# A nanobody against a plant RNase H type-1 domain protein

The target is an RNase H type-1 domain-containing protein from Chenopodiaceae, possibly represented here by a single domain.

Target sequence: MGSLRLFQAVSKGHFAARDAVFRNSPYDSASILAEASNAVMQYQLPEAQRLDSRVANIGRNPCGEADTVLQIAGSWHKRSMTGGAAWIMKDDRLQTIHGSCLQTSGVSALQMDALACLHGIKWAATHRLHNVSIYTGSRNLVELLQGSMPLDITLLWTIQEIRGQALLLNWCCVHKVSRSQFRQAQNAAIACRAGLLTPENF

The site lies mainly along a helix near the target's C-terminus and the loop that follows it, with a contribution from neighbouring strands.

Starting nanobody: QVQLQESGGGLVQPGGSLRLSCAASGSTSSIYFMGWYRQAPGKQRELVAAINTGGRISYADSVKGRFTISRDNAKNTVYLQMNSLKPEDTAVYYCTAFTASTLDQYWGQGTQVTVSS

Here is the predicted structure of the unmutated complex.
């Protein structure tokens, strides 16, 4: 049995350990790996990042001054399983340069937030934006993207796609912000979920 | 800037009816949709009904068939006819207007609707 490097296991999720977890191994390696990963993440977190637990760096490089601010929001109605996702791109003078939304079926509010994030990043990557700060009201999305929250299987592909798109940028950070800083995306997501706003209205 | 003035709330018995009105003033040409949200104590504000400039209407499932939204474009006013009222309709009802060009949402001060015997 080769040595298991902790950081490689954390960042890549070794197939053997994950395979043992899915097979209900008598030895609970998933719990051990999760506890080790959490301890290493918590212990190694820089003091500034520990104080600013509402930021996820999902890009290639440390974040600095943004070229654009991307506001994202999701809205979800449990009874109808109907969702709305919205993304509003602002330049460095806070002027709106792009906005759109999507009405779709979904299984959670977090899924709608993740979809809004994905579509916004895709637009930024396609339009060769380099340095993007993403503003969300969702602490759960930030924690999910930090890797400090267990990954829901229903979001696996969406999160993988978000990360892949963010690597096309120079840097990309996701911030949990106050309502005033993403209000337009929130308003658009709610209206889009209700069928009152469509991409043509942008 | 858009200002919204609600009227028509009050106390009503179960099975009764109320009609809410909301008049918009100010920069009303930029309004894309108007409607009503409500908030019961301890609950989040929820959409009740809305109508856009194209006449598209959205209702909450809990009010379909009982509530009717209509619009008087000449007066920049929307109405909510609430029939067959139930105790669970008790809430503060807020008029709202949405401007698509700025993606701003405006709110009235709210009017109390209480359904109680």
């Amino acid at each position: 049995m080769g040595s298991l490097r902790l950081f490689q296991a954390v960042s890549k999720g070794h197939f053997a350990a994950r395979d043992a977890v899915f097979r209900n191994s008598p030895y609970d390696s998933a719990s051990i790996l999760a506890e080790a990963s959490n301890a290493v993440m918590q212990y190694q977190l820089p003091e500034a990042q520990r104080l600013d637990s509402r930021v996820a760096n999902i890009g290639r490089n440390p974040c600095g001054e943004a070229d654009t601010v991307l506001q994202i929001a999701g809205s979800w109605h449990k009874r109808s399983m109907t969702g709305g996702a919205a993304w509003i791109m602002k330049d460095d003078r806070l002027q709106t340069i792009h906005g759109s939304c999507l009405q779709t079926s979904g299984v959670s509010a977090l899924q709608m937030d993740a979809l809004a994030c994905l579509h916004g990043i895709k637009w930024a990557a396609t339009h060769r934006l380099h340095n993007v700060s993403i503003y969300t009201g969702s602490r759960n999305l930030v924690e999910l993207l930090q890797g400090s929250m267990p990954l829901d299987i229903t979001l696996l592909w969406t999160i993988q796609e978000i990360r892949g798109q963010a690597l096309l940028l120079n840097w990309c950070c996701v911030h949990k912000v106050s309502r005033s800083q993403f209000r337009q995306a929130q308003n658009a997501a709610i209206a889009c979920r209700a069928g009152l706003l469509t991409p043509e209205n942008f | 800037q858009v200002q919204l003035q609600e009227s028509g709330g009050g106390l009503v018995q179960p099975g009764g009816s109320l009609r809410l009105s909301c008049a918009a003033s100010g920069s009303t040409s930029s309004i894309y949709f108007m409607g009503w949200y409500r908030q019961a104590p301890g609950k989040q504000r929820e959409l009740v009904a809305a109508i856009n400039t194209g006449g598209r209407i959205s209702y909450a499932d809990s009010v379909k068939g009982r509530f009717t939204i209509s619009r008087d474009n000449a007066k920049n006013t929307v109405y909510l006819q609430m029939n067959s009222l139930k105790p669970e309709d008790t809430a503060v009802y807020y008029c709202t207007a949405f401007t698509a060009s700025t993606l701003d949402q405006y709110w009235g001060q709210g009017t109390q609707v209480t359904v109680s015997s």

All structures and binding effects described here are computed, and none has been measured. Numbering is sequential along each chain and follows no antibody scheme.

At the start, binder Phe33, Ala50 and Ser58 gather around target Leu196, while binder Tyr32 and Phe98 meet target Leu197. In CDR3, Leu103 rests against target Ile88, Gln184 and Phe202, and Asp104 forms a salt bridge with target Arg183. Each round mutates the running best nanobody and is compared with it.

## CDR1 and CDR2 at the target's loop

Round 1 makes p.Ser58Trp in CDR2, and predicted affinity is far lower. Ser58 hydrogen-bonds to the backbone of target Ala194 and sits against target Leu196. The variant cannot be placed with confidence, so its contacts are unknown, but a bulky indole is unlikely to reproduce the bond of a small hydroxyl. The starting design remains the running best.

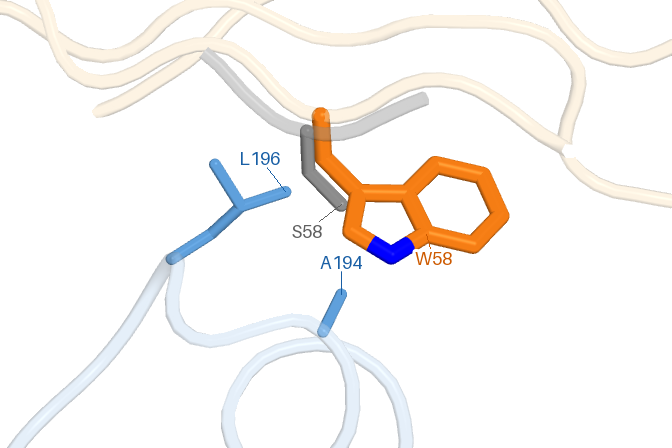
Close-up of p.Ser58Trp, with the old side chain in gray, the new one in orange, and target Ala194 and Leu196 in blue. Each close-up shows one of several predicted models, with close polar atoms joined by dashes; only those that persist from model to model count as bonds in the text.

Round 2 brings p.Tyr32Asn to CDR1, and the variant is predicted to bind better. Tyr32 lies against target Leu197 and Asn201 and hydrogen-bonds to the latter, whereas Asn32 only grazes both. These lost contacts do not explain the gain, though they suggest that the ring is dispensable. Asn32 is carried forward.

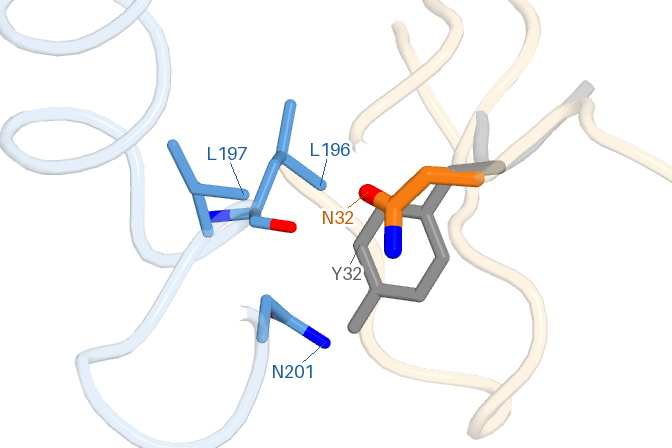
The p.Tyr32Asn mutation beside target Leu196, Leu197 and Asn201.

## CDR3 along the helix and strands

In round 3, p.Leu103Tyr underperforms by a wide margin in silico. In the running best, Leu103 nestles among target Ile88, Ile97, Gln184, Ala188 and Phe202, and its backbone hydrogen-bonds to target Asn187. No reliable complex emerges with tyrosine. In this design, the longer, polar-tipped ring may be harder to seat on that largely nonpolar patch. Leucine stays.

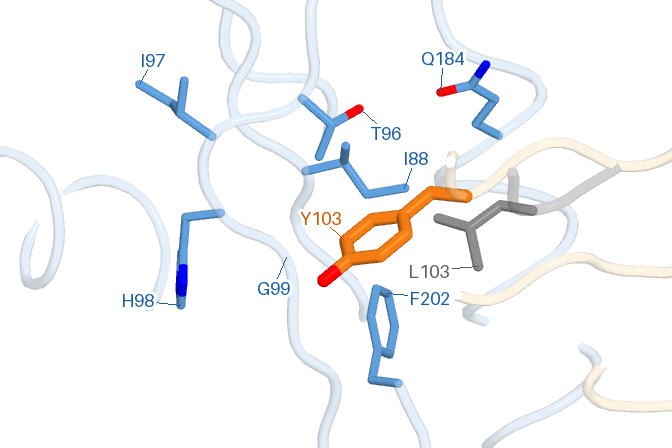
The p.Leu103Tyr mutation among target residues including Ile88, Ile97, Gln184 and Phe202.

Round 4 introduces p.Ala100Ile, and predicted affinity is far higher. Ala100 scarcely reaches target Leu197 and Asn201, while Ile100 settles against Asn201. The larger branched side chain plausibly fills space that a methyl group leaves open, since even a polar residue such as asparagine offers a surface for close packing. The running best now carries p.Tyr32Asn/p.Ala100Ile.

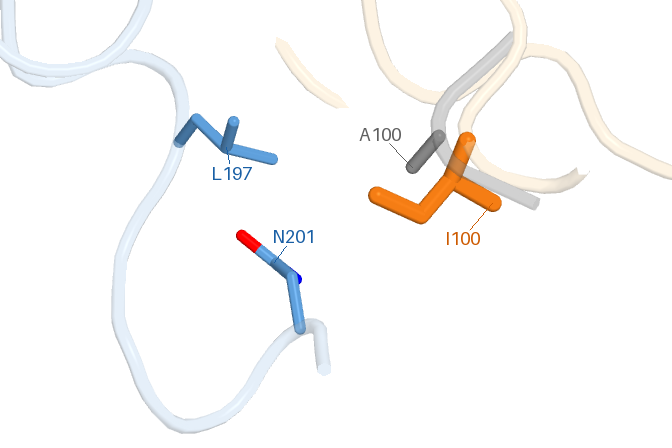
The p.Ala100Ile mutation with target Leu197 and Asn201.

With p.Leu103Glu in round 5, the nanobody is far less likely to bind, by the model. Leu103 now contacts target Ile88, Ile97 and Gln184 and retains its backbone bond to target Asn187. The glutamate variant has no dependable placement. Burying a carboxylate beside isoleucines would cost it its surrounding water, a likely source of the penalty. The mutation is dropped.

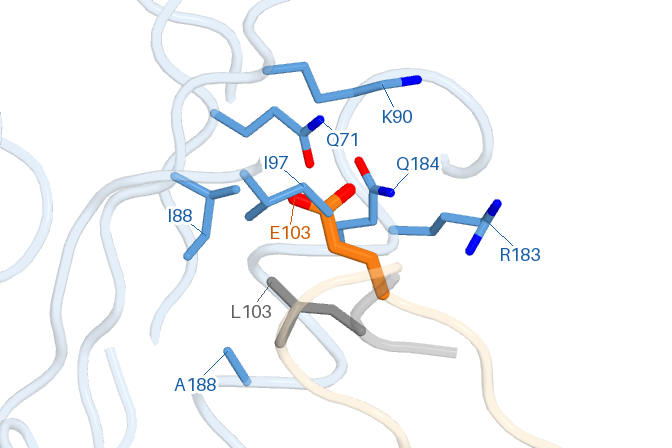
The p.Leu103Glu variant laid onto the earlier design's pose, with target residues including Ile88, Ile97 and Gln184.

Round 6 tests p.Ser101Thr, which leaves predicted affinity about the same. Serine and threonine both just brush target Ile97, so the added methyl group seems to find little to interact with. The running best keeps Ser101.

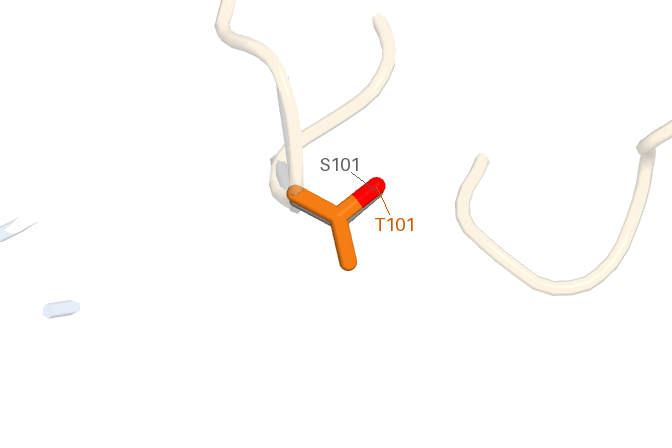
The p.Ser101Thr mutation, with no target residue close enough to be drawn.

Round 7 makes p.Gln105Glu, and the variant is predicted to bind much worse. Gln105 has only a glancing contact with target Asn187, and the position of the variant is uncertain. So light a contact does not account for the loss. Because the two side chains have nearly the same shape, the new negative charge is a reasonable suspect. Gln105 is retained.

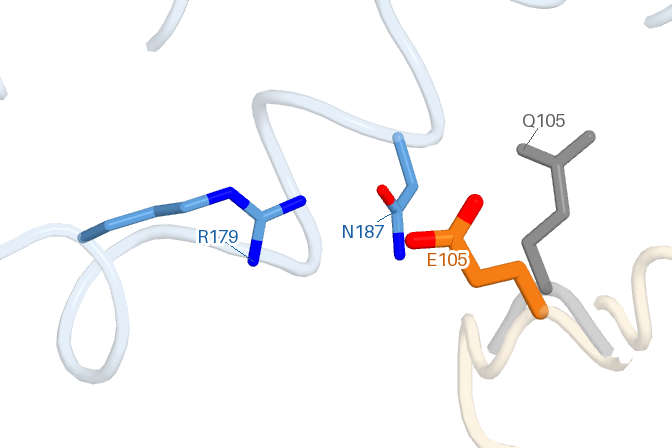
The p.Gln105Glu variant laid onto the earlier design's pose, with target Arg179 and Asn187.

Predicted affinity is far lower with p.Leu103Thr in round 8. Leucine reaches target Ile88, Ile97 and Gln184, whereas the threonine variant yields no trustworthy arrangement. Threonine is shorter, more polar and branched closer to the backbone, so it probably cannot cover the isoleucines on the target's strands. The running best is unchanged.

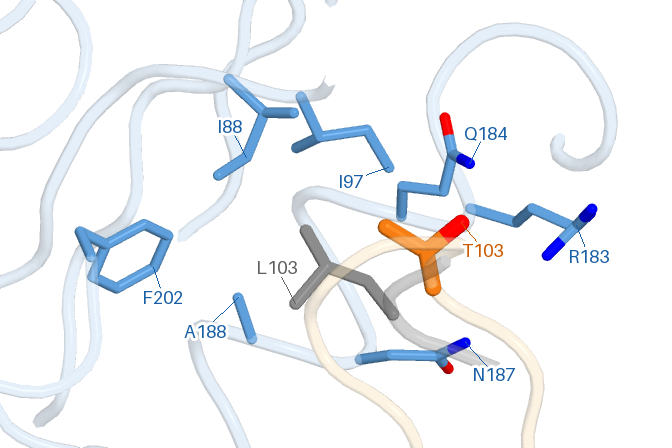
The p.Leu103Thr variant laid onto the earlier design's pose, with target residues including Ile88, Ile97, Gln184 and Asn187.

In round 9, p.Ile100Gly underperforms heavily in silico. Glycine removes the side chain that rests on target Asn201, and the model no longer settles on a complex. Both alanine and glycine fare poorly next to isoleucine, which suggests that nonpolar bulk is useful here. Glycine may also loosen CDR3. Ile100 stays.

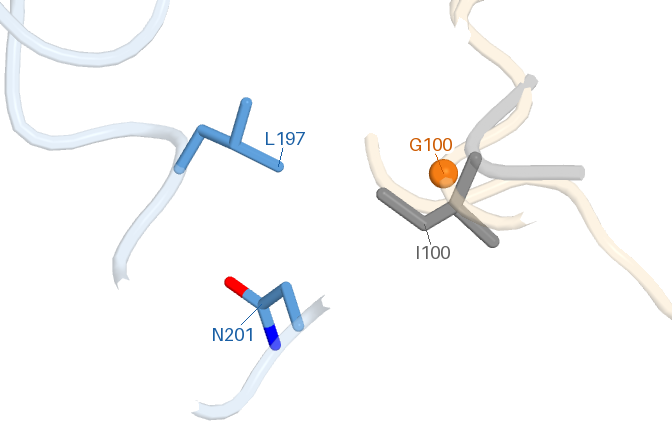
The p.Ile100Gly mutation with target Leu197 and Asn201.

## CDR1 and CDR3 beside the helix

Round 10 places p.Phe33Tyr in CDR1, and the variant outperforms the running best in silico. Either ring lies against target Ala191 and Leu196, a nonpolar surface suited to an aromatic face. The added hydroxyl makes no identified hydrogen bond with the target, so the contacts leave the gain unexplained. Tyr33 joins Asn32 and Ile100 in the running best.

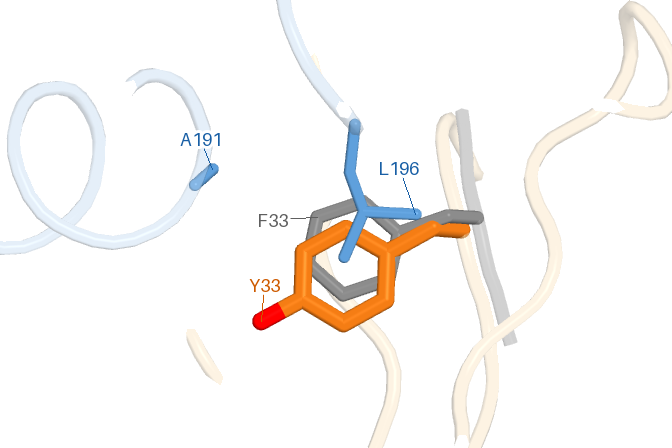
The p.Phe33Tyr mutation beside target Ala191 and Leu196.

Round 11 applies p.Leu103Tyr to this updated design, and predicted affinity is essentially unchanged. Tyr103 preserves leucine's contacts with target Ile88, Ile97 and Gln184 and the backbone bond to target Asn187, and it adds target Phe202. Elsewhere, binder Asn32 gains a hydrogen bond to the backbone of target Leu196, and binder Phe98 meets target Ala191.

The extra contacts bring no clear advantage, so Leu103 stays. The contrast with round 3 suggests that Ile100, Tyr33 or both help the interface tolerate the ring, but their contributions cannot be separated.

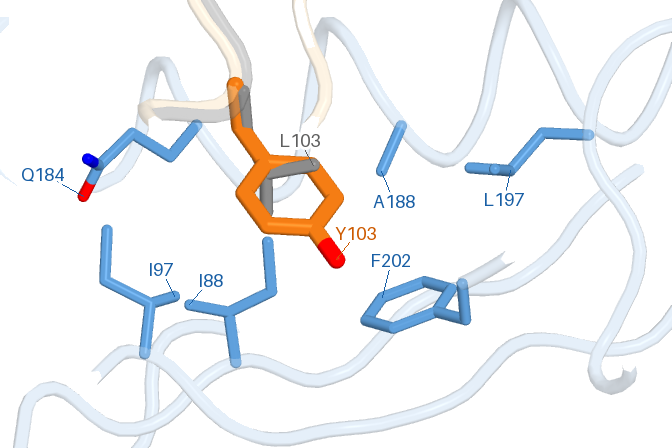
The p.Leu103Tyr mutation with target Ile88, Ile97, Gln184, Ala188, Leu197 and Phe202.

## CDR2 at the loop and CDR3 at the strands

Round 12 makes p.Ser58Gly, leaving the nanobody much less likely to bind, by the model. Glycine has no side chain to bond with the backbone of target Ala194 or lean on target Leu196, and the variant cannot be positioned reliably. Together with the tryptophan result, this suggests that serine's hydroxyl matters along with its small size. Ser58 is kept.

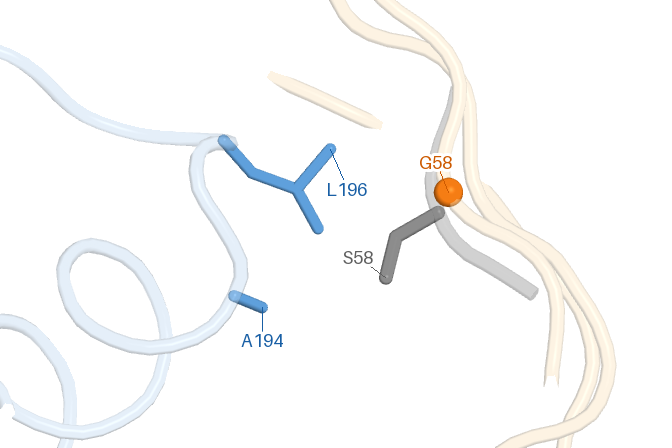
The p.Ser58Gly mutation beside target Ala194 and Leu196.

In round 13, the p.Leu103Ser variant is predicted to bind far worse. Ser103 still touches target Gln184 and hydrogen-bonds to target Asn187, but leucine's contacts with target Ile88 and Ile97 are gone. Binder Ile100 picks up target Leu197 and Phe202, which evidently does not compensate. Nonpolar coverage of the strands appears central to position 103, and leucine remains.

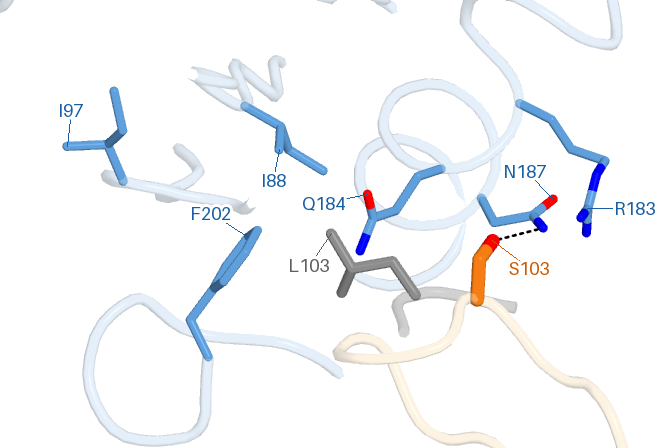
The p.Leu103Ser mutation among target residues including Ile88, Ile97, Gln184 and Asn187.

Round 14 tests p.Ser58Leu, and predicted affinity is much lower. Leu58 maintains contact with target Leu196 but loses the hydrogen bond to the backbone of target Ala194. Binder Asn52, which bonds to the backbone of target Leu196 in the running best, loses that bond too. Tryptophan, glycine and leucine all lack serine's hydroxyl, supporting the inference that this loop needs a compact polar partner. The mutation is discarded.

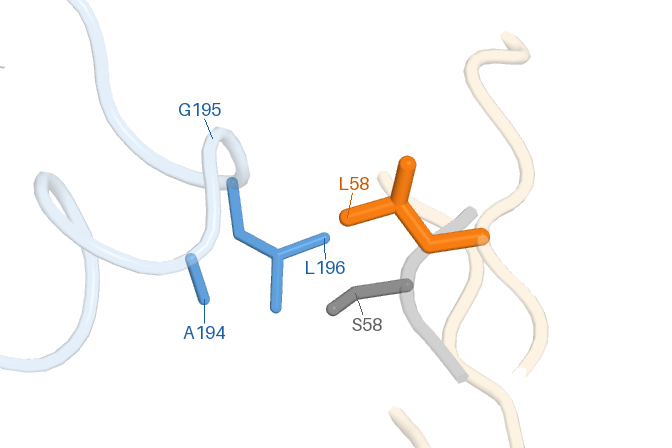
The p.Ser58Leu mutation with target Ala194, Gly195 and Leu196.

The CDR2 mutation p.Ala50Val, in round 15, underperforms sharply in silico. Valine touches target Leu196 as alanine does, but binder Asn52 loses its bond to that residue's backbone and binder Ser58 no longer rests against it. The extra methyl groups probably crowd a close fit and displace the target's loop from its other partners. Ala50 is retained.

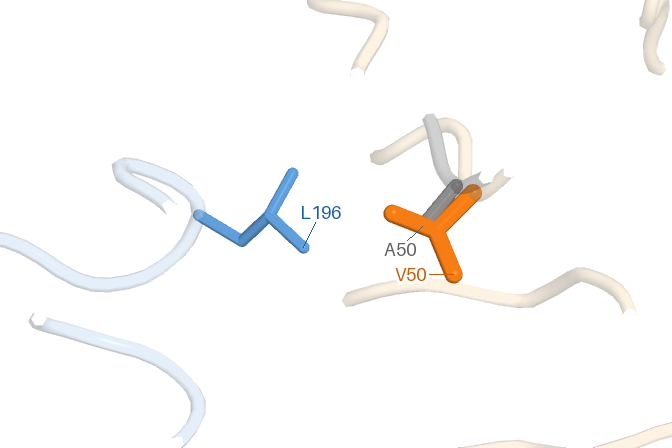
The p.Ala50Val mutation next to target Leu196.

Round 16 brings p.Thr102Leu to CDR3, and the variant is far less likely to bind, by the model. Thr102 only skims target Ile97 and Gln184, and Leu102 does the same while also brushing target Gln95. These faint contacts do not explain the drop, although threonine may help to shape CDR3. Thr102 stays.

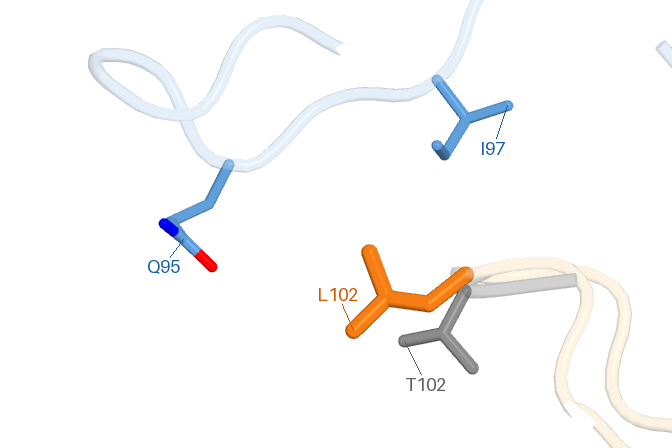
The p.Thr102Leu mutation with target Gln95 and Ile97.

## The whole interface

The overall best is the design from round 10, carrying p.Tyr32Asn/p.Phe33Tyr/p.Ala100Ile. It is predicted to bind far better than the starting nanobody, and its interface is modelled with confidence.

Final nanobody: QVQLQESGGGLVQPGGSLRLSCAASGSTSSINYMGWYRQAPGKQRELVAAINTGGRISYADSVKGRFTISRDNAKNTVYLQMNSLKPEDTAVYYCTAFTISTLDQYWGQGTQVTVSS

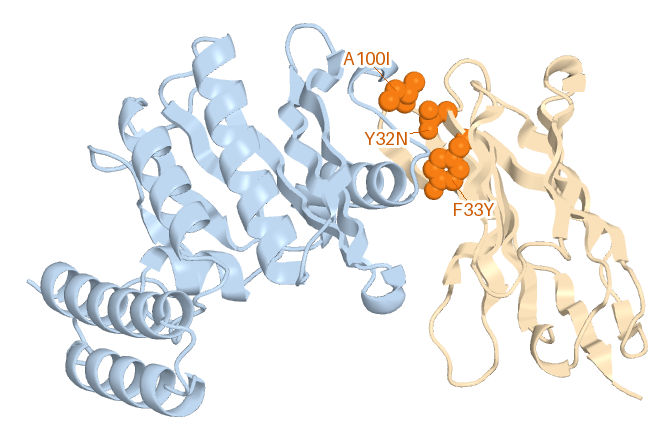
The whole final complex, with the target in pale blue, the binder in pale orange, and side chains that differ from the start as orange spheres.

At the target's loop, the predictions favor a close fit around Leu196 combined with hydrogen bonds to the backbone. The binder supplies a small Ala50, an aromatic ring at position 33, preferably tyrosine, and the polar Asn52 and Ser58, which bond to target Leu196 and Ala194 respectively. At binder position 32, asparagine is preferred to tyrosine despite making less contact.

Along the helix and strands, they favor a side chain at binder position 103 with enough nonpolar surface to cover target Ile88 and Ile97. Leucine serves throughout, while tyrosine matches it only in the design carrying Ile100 and Tyr33. Binder position 100 does best with the bulk of isoleucine. Binder Phe98, against target Asn187 and Leu197, and Asp104, paired with target Arg183, also carry the modelled interface, though neither is mutated here.

The changes to avoid in the binder, according to the predictions, are short polar or acidic residues at 103, loss of serine at 58, added bulk at 50 and a smaller side chain at 100. Leucine at 102 and glutamate at 105 also lower predicted affinity greatly, so a position with little target contact is not necessarily free to change.